# Side-chain replacements in a nanobody modelled against an EfeO-type cupredoxin-like protein

The surface covered by the binder was a patch of β-strands and adjoining loops on an EfeO-type cupredoxin-like domain-containing protein from Ignavibacteria. The binder was a 121-residue nanobody (VHH). All structures and binding effects described here were computed, and none was measured.

Target sequence: MKNLIFVFSFFFFSGMLYAQADTTIILNEDVENFAVPEELEIEVGKTVKFMTTGAEFRILILDAFDIFENEDSNVTIDLNSDSPESAIYKLKKRATSIEKIYFIFCITNNTWIEAPPRIVLNAAR

Starting nanobody: QVQLVESGGGLVQAGGSLRLSCAASGYTLSIFMAGWFRQAPGKEREGVAAMMPVVGFTLYADSVKGRFTISRDKGKNTVYLQMDSLKPEDTATYYCAALVQIGSNDYENHWGQGTQVTVSS

The predicted pose of the binder on its target:
Amino acid sequence: MKNLIFVFSFFFFSGMLYAQADTTIILNEDVENFAVPEELEIEVGKTVKFMTTGAEFRILILDAFDIFENEDSNVTIDLNSDSPESAIYKLKKRATSIEKIYFIFCITNNTWIEAPPRIVLNAAR
Amino acid sequence: QVQLVESGGGLVQAGGSLRLSCAASGYTLSIFMAGWFRQAPGKEREGVAAMMPVVGFTLYADSVKGRFTISRDKGKNTVYLQMDSLKPEDTATYYCAALVQIGSNDYENHWGQGTQVTVSS
């Protein structure tokens, strides 16, 4: 069982509310590949967001239209202590399962991932 | 197997320039992401420069911004690091790393064996 400590999101009441996603990928500079979970298994139609624990990250998702609804070919996500959460991304409905790697740069530590994490999008029955 | 080979290291005086090359062989598939790392004696390895050619993305460590430039040859599987205004603190073993496509949705990270750069004062 994955550690779910970050399942609880803070809601900010300064004229903006952050909606909950079905799953959150946590970025932490001290874990291997920076992402928890390193491999996310998720079903079509569910939602995901990315969240940093404080360090500055840039996430690159190539050909994001393969797995996410309403996305162009490439997605860049910048996270830091001032903007710790991404937008919510909805997984595209597909007849077949697909695996998408993505890339993480840890700007705070001047380091880059050596083994990309991945999202495994499982088709519904 | 993919093999990365660095070249272009050497001894240079402070203020000088070097150009490192990283050639990928063993597969004809493209380099998807590439970068340069360095490690000085007694220090941890650090990222120096990275690129993702498909989206025109580059990233540099603050210590080398404006002095180093990462690039690639569009017709070759070769990545370069142009190092200008070199300083003694740039002395390190420089490693290239690349994410190479080996199948339709299959990628591998590979590392070169390293090339020495020594900057004398």

Residues were numbered sequentially along each chain, not by an antibody scheme. In the starting model, the nanobody used its three complementarity-determining regions (CDRs) and part of its framework to cover target Phe103, Phe105, Trp112 and their neighbours. Each mutant was made from, and compared with, the best design so far, termed the incumbent. All replacements were in the binder.

(1) The p.Met33Pro replacement was predicted to be detrimental to binding relative to the starting design. Met33, in CDR1, had rested against target Phe103 and Phe105, whereas the mutant could not be placed reliably on the target. Proline shortens the side chain and constrains the backbone, either of which may have disturbed this contact.

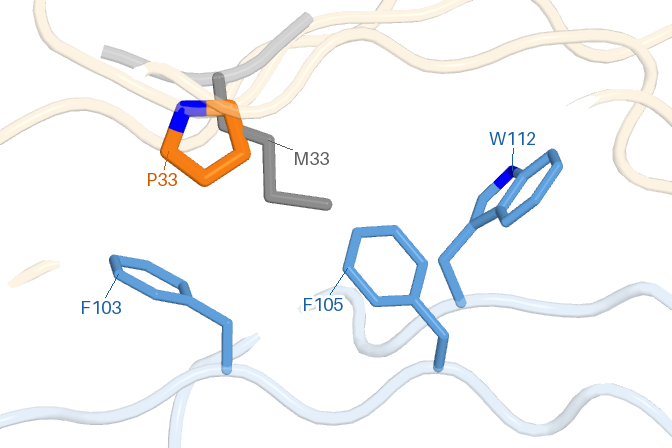
Replacement p.Met33Pro, overlaid on the earlier pose, with the old side chain in gray, the new one in orange and target Phe103, Phe105 and Trp112 in blue. Dashes in these pictures mark polar contacts in a single prediction; some don't hold up in repeat predictions, and the text doesn't count them.

(2) When p.Phe57Tyr + p.Leu99Asp was assessed, the modelled binder fell far short of the incumbent. Phe57 in CDR2 had contacted target Arg58, and Leu99 in CDR3 had contacted target Phe103 and Pro116. No dependable pose emerged. A carboxylate against nonpolar residues was the more plausible cause, although the two replacements were not separated.

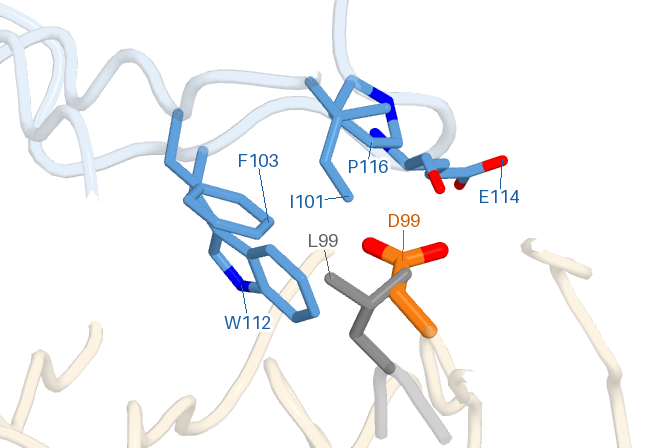
Replacement p.Leu99Asp with target Ile101, Phe103, Trp112, Glu114 and Pro116.

(3) Within the binding region, p.Met33Lys strongly disfavored predicted binding. The position of this mutant on the target was also uncertain. Lysine resembles methionine in length and flexibility, so the likely penalty was the removal of its charged amine from water beside target Phe103 and Phe105.

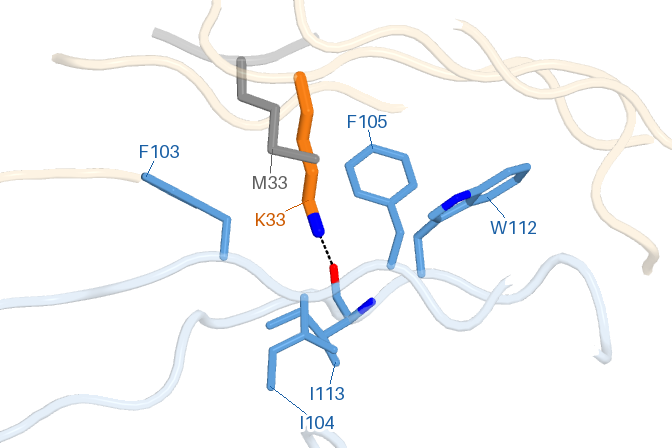
Replacement p.Met33Lys with target Phe103, Ile104, Phe105, Trp112 and Ile113.

(4) Computationally, the binder carrying p.Phe32Leu bound far more favorably than the incumbent, and it took that design's place. Leucine at this CDR1 position met the same target residues as phenylalanine, Leu62 and Phe103. In CDR2, Met52, Phe57 and Leu59 gained contacts with target Arg58, Ile107 and Asn110, respectively, while Ala50 left target Trp112. The smaller side chain may have allowed the whole binding face to settle differently.

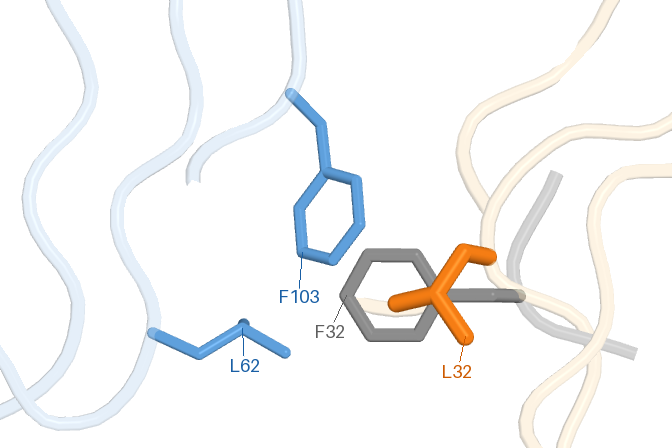
Replacement p.Phe32Leu with target Leu62 and Phe103, the old binder overlaid on the new pose.

(5) Predicted affinity for the p.Tyr107Phe mutant stayed about the same, and the incumbent was kept. Tyr107, in CDR3, had lain against target Ile101 and Phe103; phenylalanine retained these contacts and also reached target Leu62. The hydroxyl group therefore appeared to contribute little.

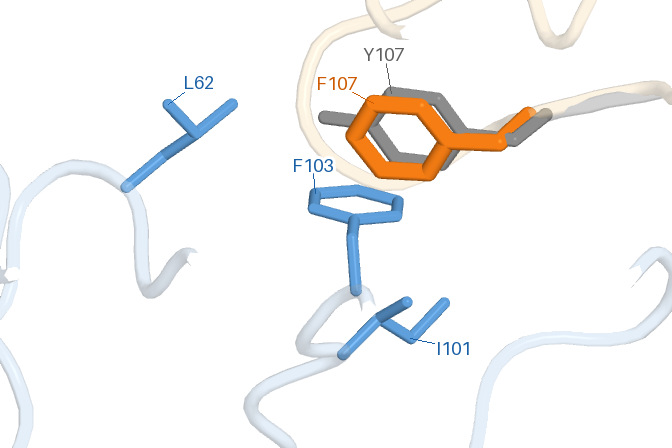
Replacement p.Tyr107Phe with target Leu62, Ile101 and Phe103.

(6) The binder with p.Leu32Val + p.Leu59Asn was predicted to outbind the incumbent, and both replacements were carried forward. Val32 kept target Phe103 but no longer reached Leu62. In CDR2, Leu59 had lain against target Phe105, Ile107 and Asn110. Asn59 kept the first contact and hydrogen-bonded to the target's Ile107 backbone and Asn110. The backbone of binder Val48 also bonded to target Asn110, and binder Asn105 to the backbone of target Glu99 and Ile101, while binder Asn109 lost a bond to target Glu114. An amide plausibly suited the polar groups around position 59, but neither replacement could be credited alone.

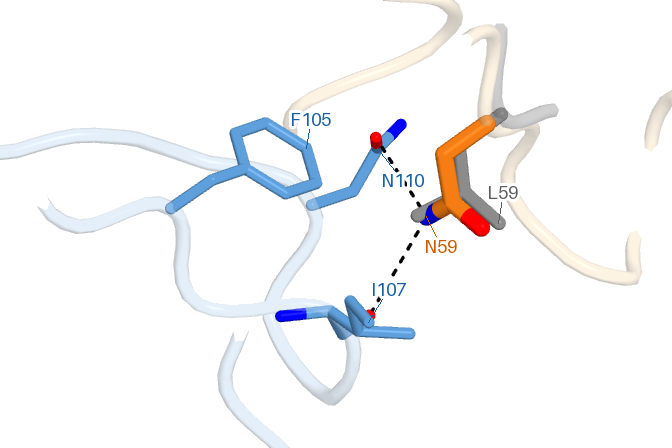
Replacement p.Leu59Asn with target Phe105, Ile107 and Asn110.

(7) The p.Met33Leu replacement was predicted to be beneficial for binding, and this mutant became the incumbent. Methionine had by then spanned target Phe103, Ile104, Phe105 and Trp112, whereas leucine touched only Phe105 and Trp112. The narrower set of contacts did not explain the gain. Leucine may have fitted the aromatic surface better, or given up less flexibility on binding.

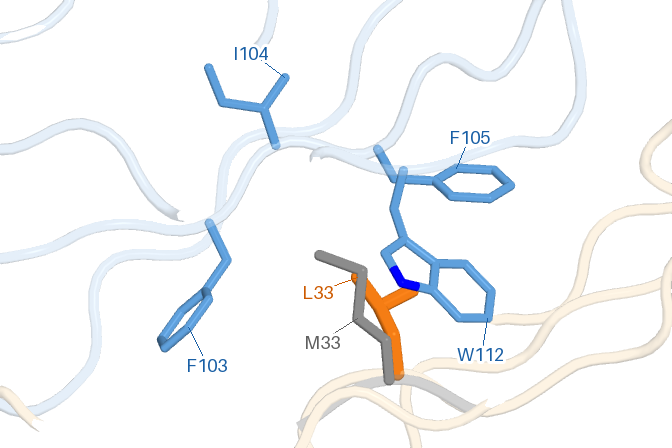
Replacement p.Met33Leu with target Phe103, Ile104, Phe105 and Trp112.

(8) On assessment of p.Asn105Ile, the modelled binder performed like the incumbent, which was retained. Asn105, in CDR3, had touched target Ile101 and hydrogen-bonded to the backbone of target Glu99 and Ile101. Isoleucine simply leaned against target Glu99. Those bonds apparently offered little net advantage, perhaps because water could satisfy the same groups.

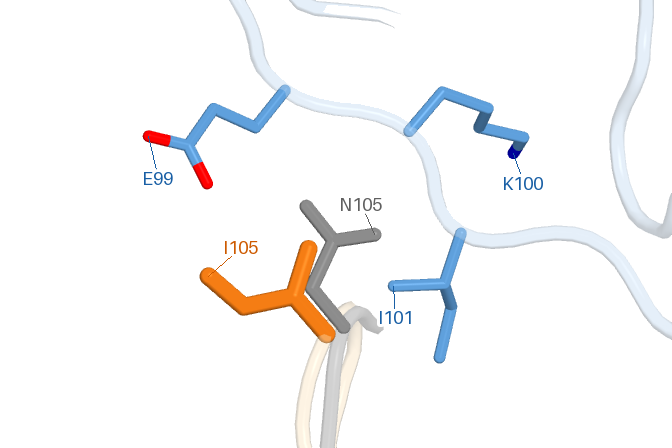
Replacement p.Asn105Ile with target Glu99, Lys100 and Ile101.

(9) The pair p.Ala50Tyr + p.Tyr107Thr weighed heavily against binding in the prediction. Ala50, in CDR2, had touched only target Phe105; tyrosine added target Trp112 and Asn110, bonding to the backbone of the latter. Binder position 107 shifted from target Ala115 and Pro116 to Phe103 and Pro116. Meanwhile, the backbones of binder Gly47 and Val48 lost their bonds to target Asn110, and Asn59 lost its bond to the target Ile107 backbone. The bulky Tyr50 may have displaced this network, although its effect was not isolated.

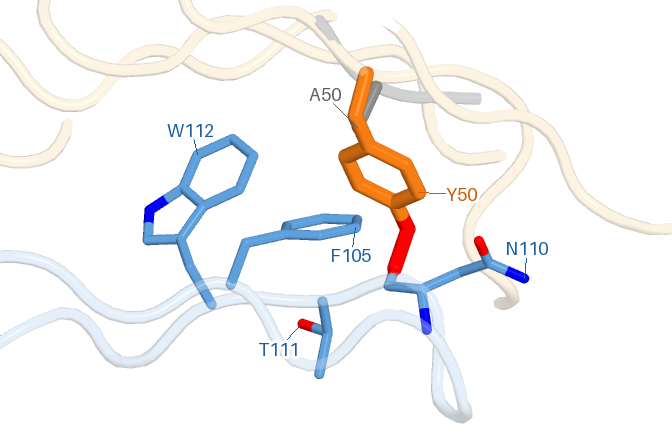
Replacement p.Ala50Tyr with target Phe105, Asn110, Thr111 and Trp112.

(10) In the calculations, the binder carrying p.Gly35Ser + p.Leu99Ile bound less favorably than the incumbent. Gly35, in CDR1, had only grazed target Trp112, and serine hydrogen-bonded to it. Ile99 kept target Phe103 and Trp112 but lost leucine's contact with Ile113. Binder Asn109 lost its bonds to target Trp112 and the Ile113 backbone, and binder Tyr107 left target Pro116. New contacts with target Leu62 and Glu114 apparently did not compensate, and either replacement could have been responsible.

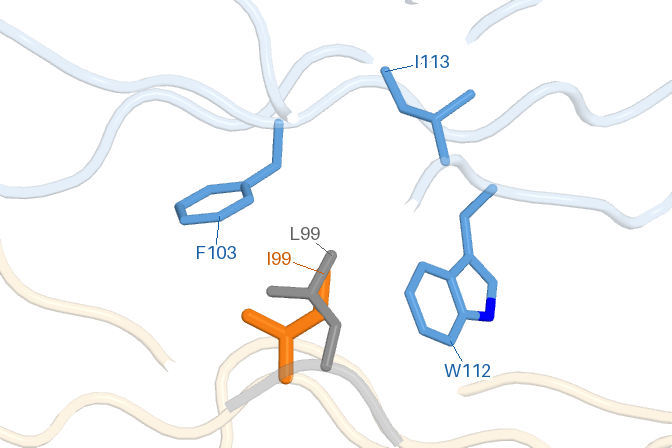
Replacement p.Leu99Ile with target Phe103, Trp112 and Ile113.

(11) Predicted affinity for the p.Leu33Ala mutant went down. Alanine still touched target Trp112 but no longer reached Phe105. Binder Ala50 and Met52 gained contacts with these respective rings, while contacts with target Thr76 and Ile113 disappeared. A methyl group was probably too small to fill the space that leucine had occupied.

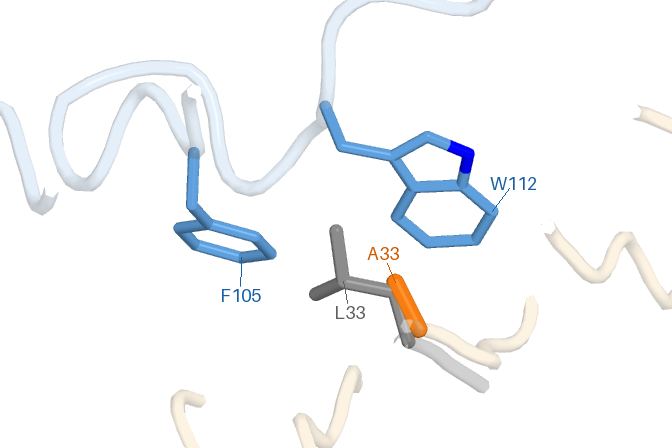
Replacement p.Leu33Ala with target Phe105 and Trp112.

(12) The binder with p.Ala50Thr matched the incumbent in predicted binding and was not adopted. Threonine kept the contact with target Phe105, reached Trp112 and hydrogen-bonded to Asn110. The site thus seemed to have room for a modestly larger side chain, although the added contacts brought no clear benefit.

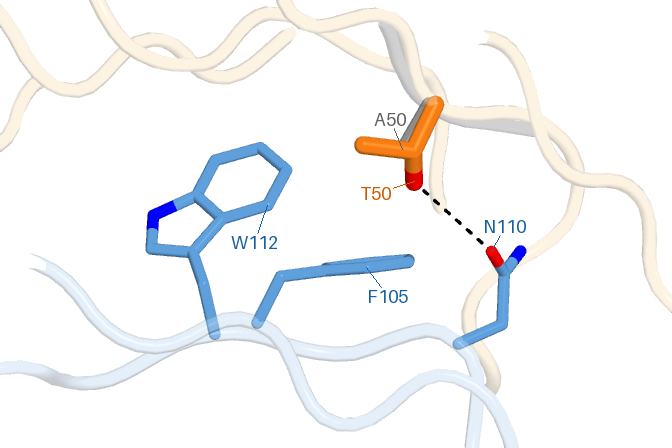
Replacement p.Ala50Thr with target Phe105, Asn110 and Trp112.

(13) Relative to the incumbent, p.Asn109Leu was expected to be highly detrimental to binding. Binder Asn109, in CDR3, had hydrogen-bonded to target Trp112 and the backbone of Ile113 and Glu114. Leucine, of similar size but without the amide, made only nonpolar contact with target Trp112 and Glu114. Binder Leu99 also lost target Trp112 and Ile113, and binder Tyr107 lost target Pro116, suggesting that the amide had helped to seat CDR3.

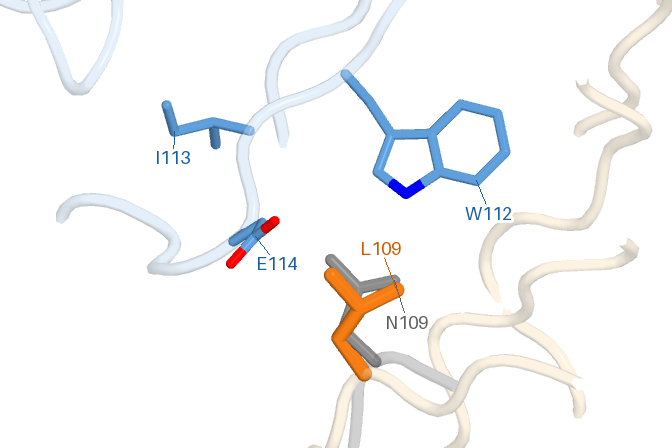
Replacement p.Asn109Leu with target Trp112, Ile113 and Glu114.

(14) Assessed by computation, p.Phe57Pro + p.Tyr107Phe left the binder well behind the incumbent. Phe57 had covered target Arg58, Phe105 and Ile107, of which proline retained only Arg58. Binder position 107 moved from target Ala115 and Pro116 to Ile101, and contacts with target Thr76 and Ile113 were lost. Because p.Tyr107Phe alone had been neutral in an earlier background, the likelier cause was proline, which removed a broad ring and constrained the CDR2 backbone.

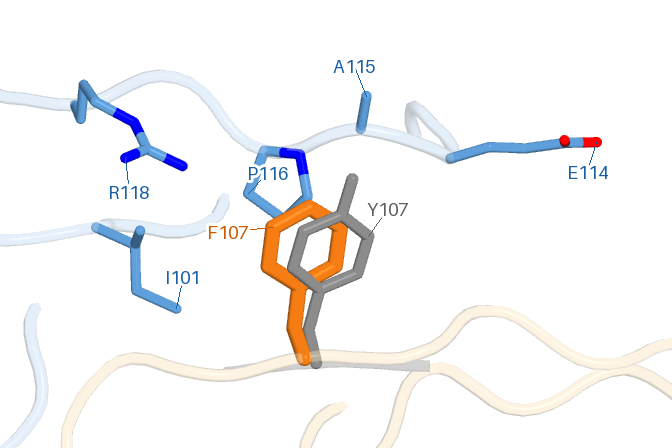
Replacement p.Tyr107Phe with target Ile101, Glu114, Ala115, Pro116 and Arg118.

(15) Placed in the binding region, p.Leu99Glu sharply disfavored modelled binding. Binder Leu99 had nestled against target Phe103, Trp112 and Ile113, and the mutant yielded no trustworthy arrangement of the complex. This single replacement supported the inference from mutant 2 that a negative charge was poorly accommodated on this nonpolar patch.

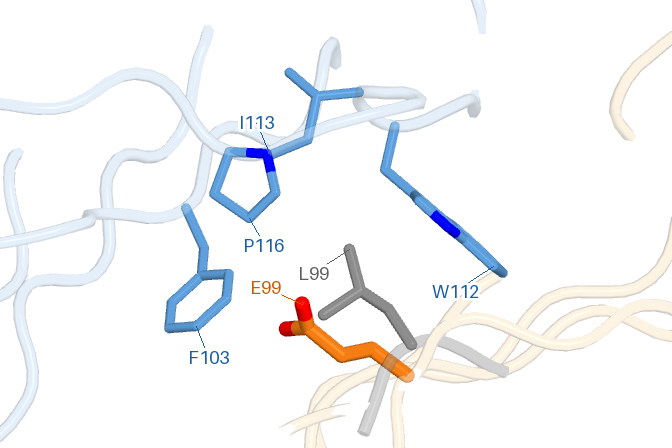
Replacement p.Leu99Glu, overlaid on the earlier pose, with target Phe103, Trp112, Ile113 and Pro116.

(16) Computationally, the binder carrying p.Leu33Val + p.Asn109Val compared unfavorably with the incumbent. Val33 preserved the contacts with target Phe105 and Trp112, but binder Val109 lost the asparagine's hydrogen bonds and made no persistent contact. Binder Leu99 left target Ile113, while Ala50 gained target Trp112. Loss of the amide was the likelier cause, in line with mutant 13, though the shorter side chain at position 33 may have contributed.

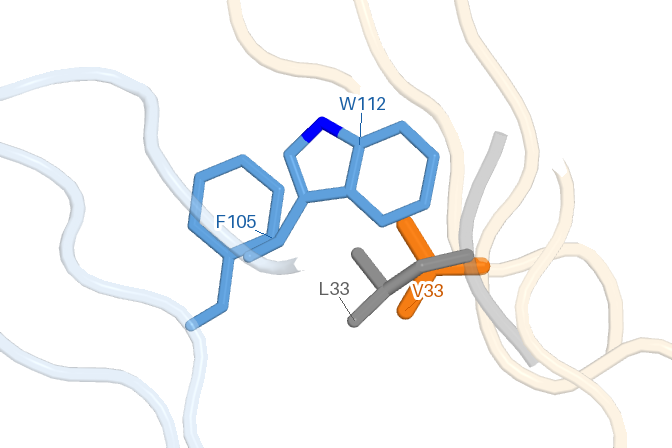
Replacement p.Leu33Val with target Phe105 and Trp112.

(17) Predicted affinity for the p.Tyr107Val mutant was essentially unchanged, and the incumbent stood. Valine kept target Pro116 and exchanged Ala115 for Phe103. Binder Leu99 left target Ile113, and binder Asn109 lost its bonds to the target backbone, though not to Trp112. New contacts from binder Asn109 and framework Trp111 to target Glu114, the latter a hydrogen bond, may have compensated. An aromatic ring did not appear necessary at binder position 107.

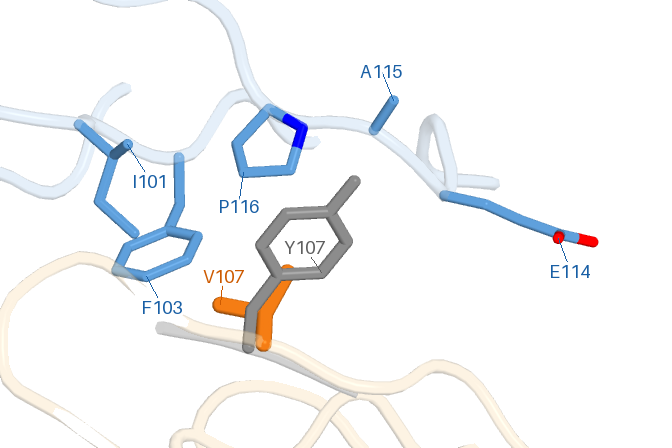
Replacement p.Tyr107Val with target Ile101, Phe103, Glu114, Ala115 and Pro116.

(18) The binder with p.Ala34Phe + p.Leu99Ile was predicted to underperform the incumbent. Position 34, in CDR1, had only marginal contact with target Trp112 before and after replacement. As in mutant 10, Ile99 lost target Ile113, and binder Asn109 lost its bonds to target Trp112 and the Ile113 backbone. Binder Asn105 also lost its bond to the target Glu99 backbone, while contacts with target Glu114 were gained. The recurring pattern suggested that β-branching at binder position 99 unsettled CDR3, although isoleucine was never tested alone.

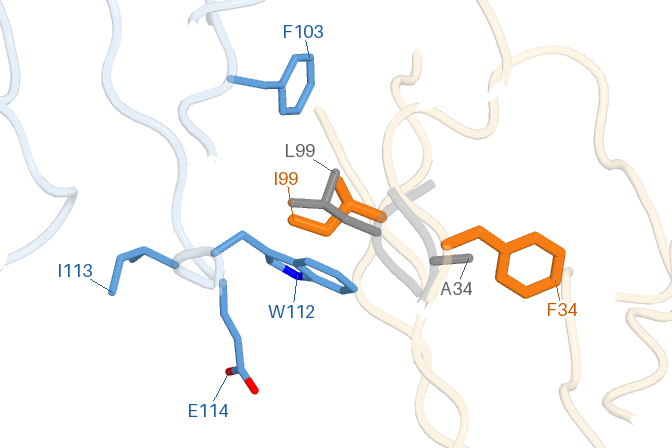
Replacements p.Ala34Phe + p.Leu99Ile with target Phe103, Trp112, Ile113 and Glu114.

The best design overall was mutant 7, which differed from the start by p.Phe32Val + p.Met33Leu + p.Leu59Asn. It was predicted to bind far better than the starting nanobody, and its interface was modelled with confidence.

Final nanobody: QVQLVESGGGLVQAGGSLRLSCAASGYTLSIVLAGWFRQAPGKEREGVAAMMPVVGFTNYADSVKGRFTISRDKGKNTVYLQMDSLKPEDTATYYCAALVQIGSNDYENHWGQGTQVTVSS

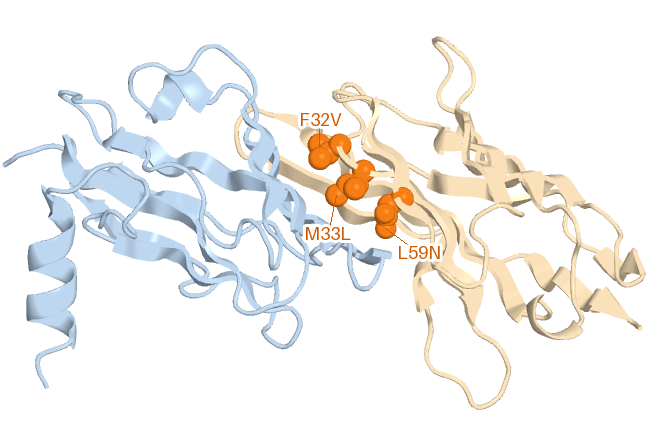
The whole final complex, with the target in pale blue, the binder in pale orange and the side chains that differ from the start as orange spheres.

Taken together, the predictions favored a binder that covered target Phe103, Phe105 and Trp112 with medium-sized aliphatic side chains. Leucine was the preferred residue at binder positions 33 and 99, and a residue smaller than phenylalanine suited position 32. Binder Phe57 extended this cover to target Arg58 and Ile107. Beside the aromatic patch, the preferred design used amides: binder Asn59 bonded to target Asn110 and the Ile107 backbone, and binder Asn109 to target Trp112 and the adjoining backbone. Binder position 50 accepted alanine or threonine, while positions 105 and 107 tolerated the nonpolar alternatives tested singly.

The predictions argued against lysine, proline or alanine at binder position 33, a carboxylate at 99 and an aliphatic residue at 109. Tyrosine at 50, proline at 57 and isoleucine at 99 were also disfavored, though only in paired replacements. Added contacts did not by themselves improve predicted binding; the favored designs kept charge off the aromatic patch and preserved the hydrogen bonds to target Asn110 and Trp112.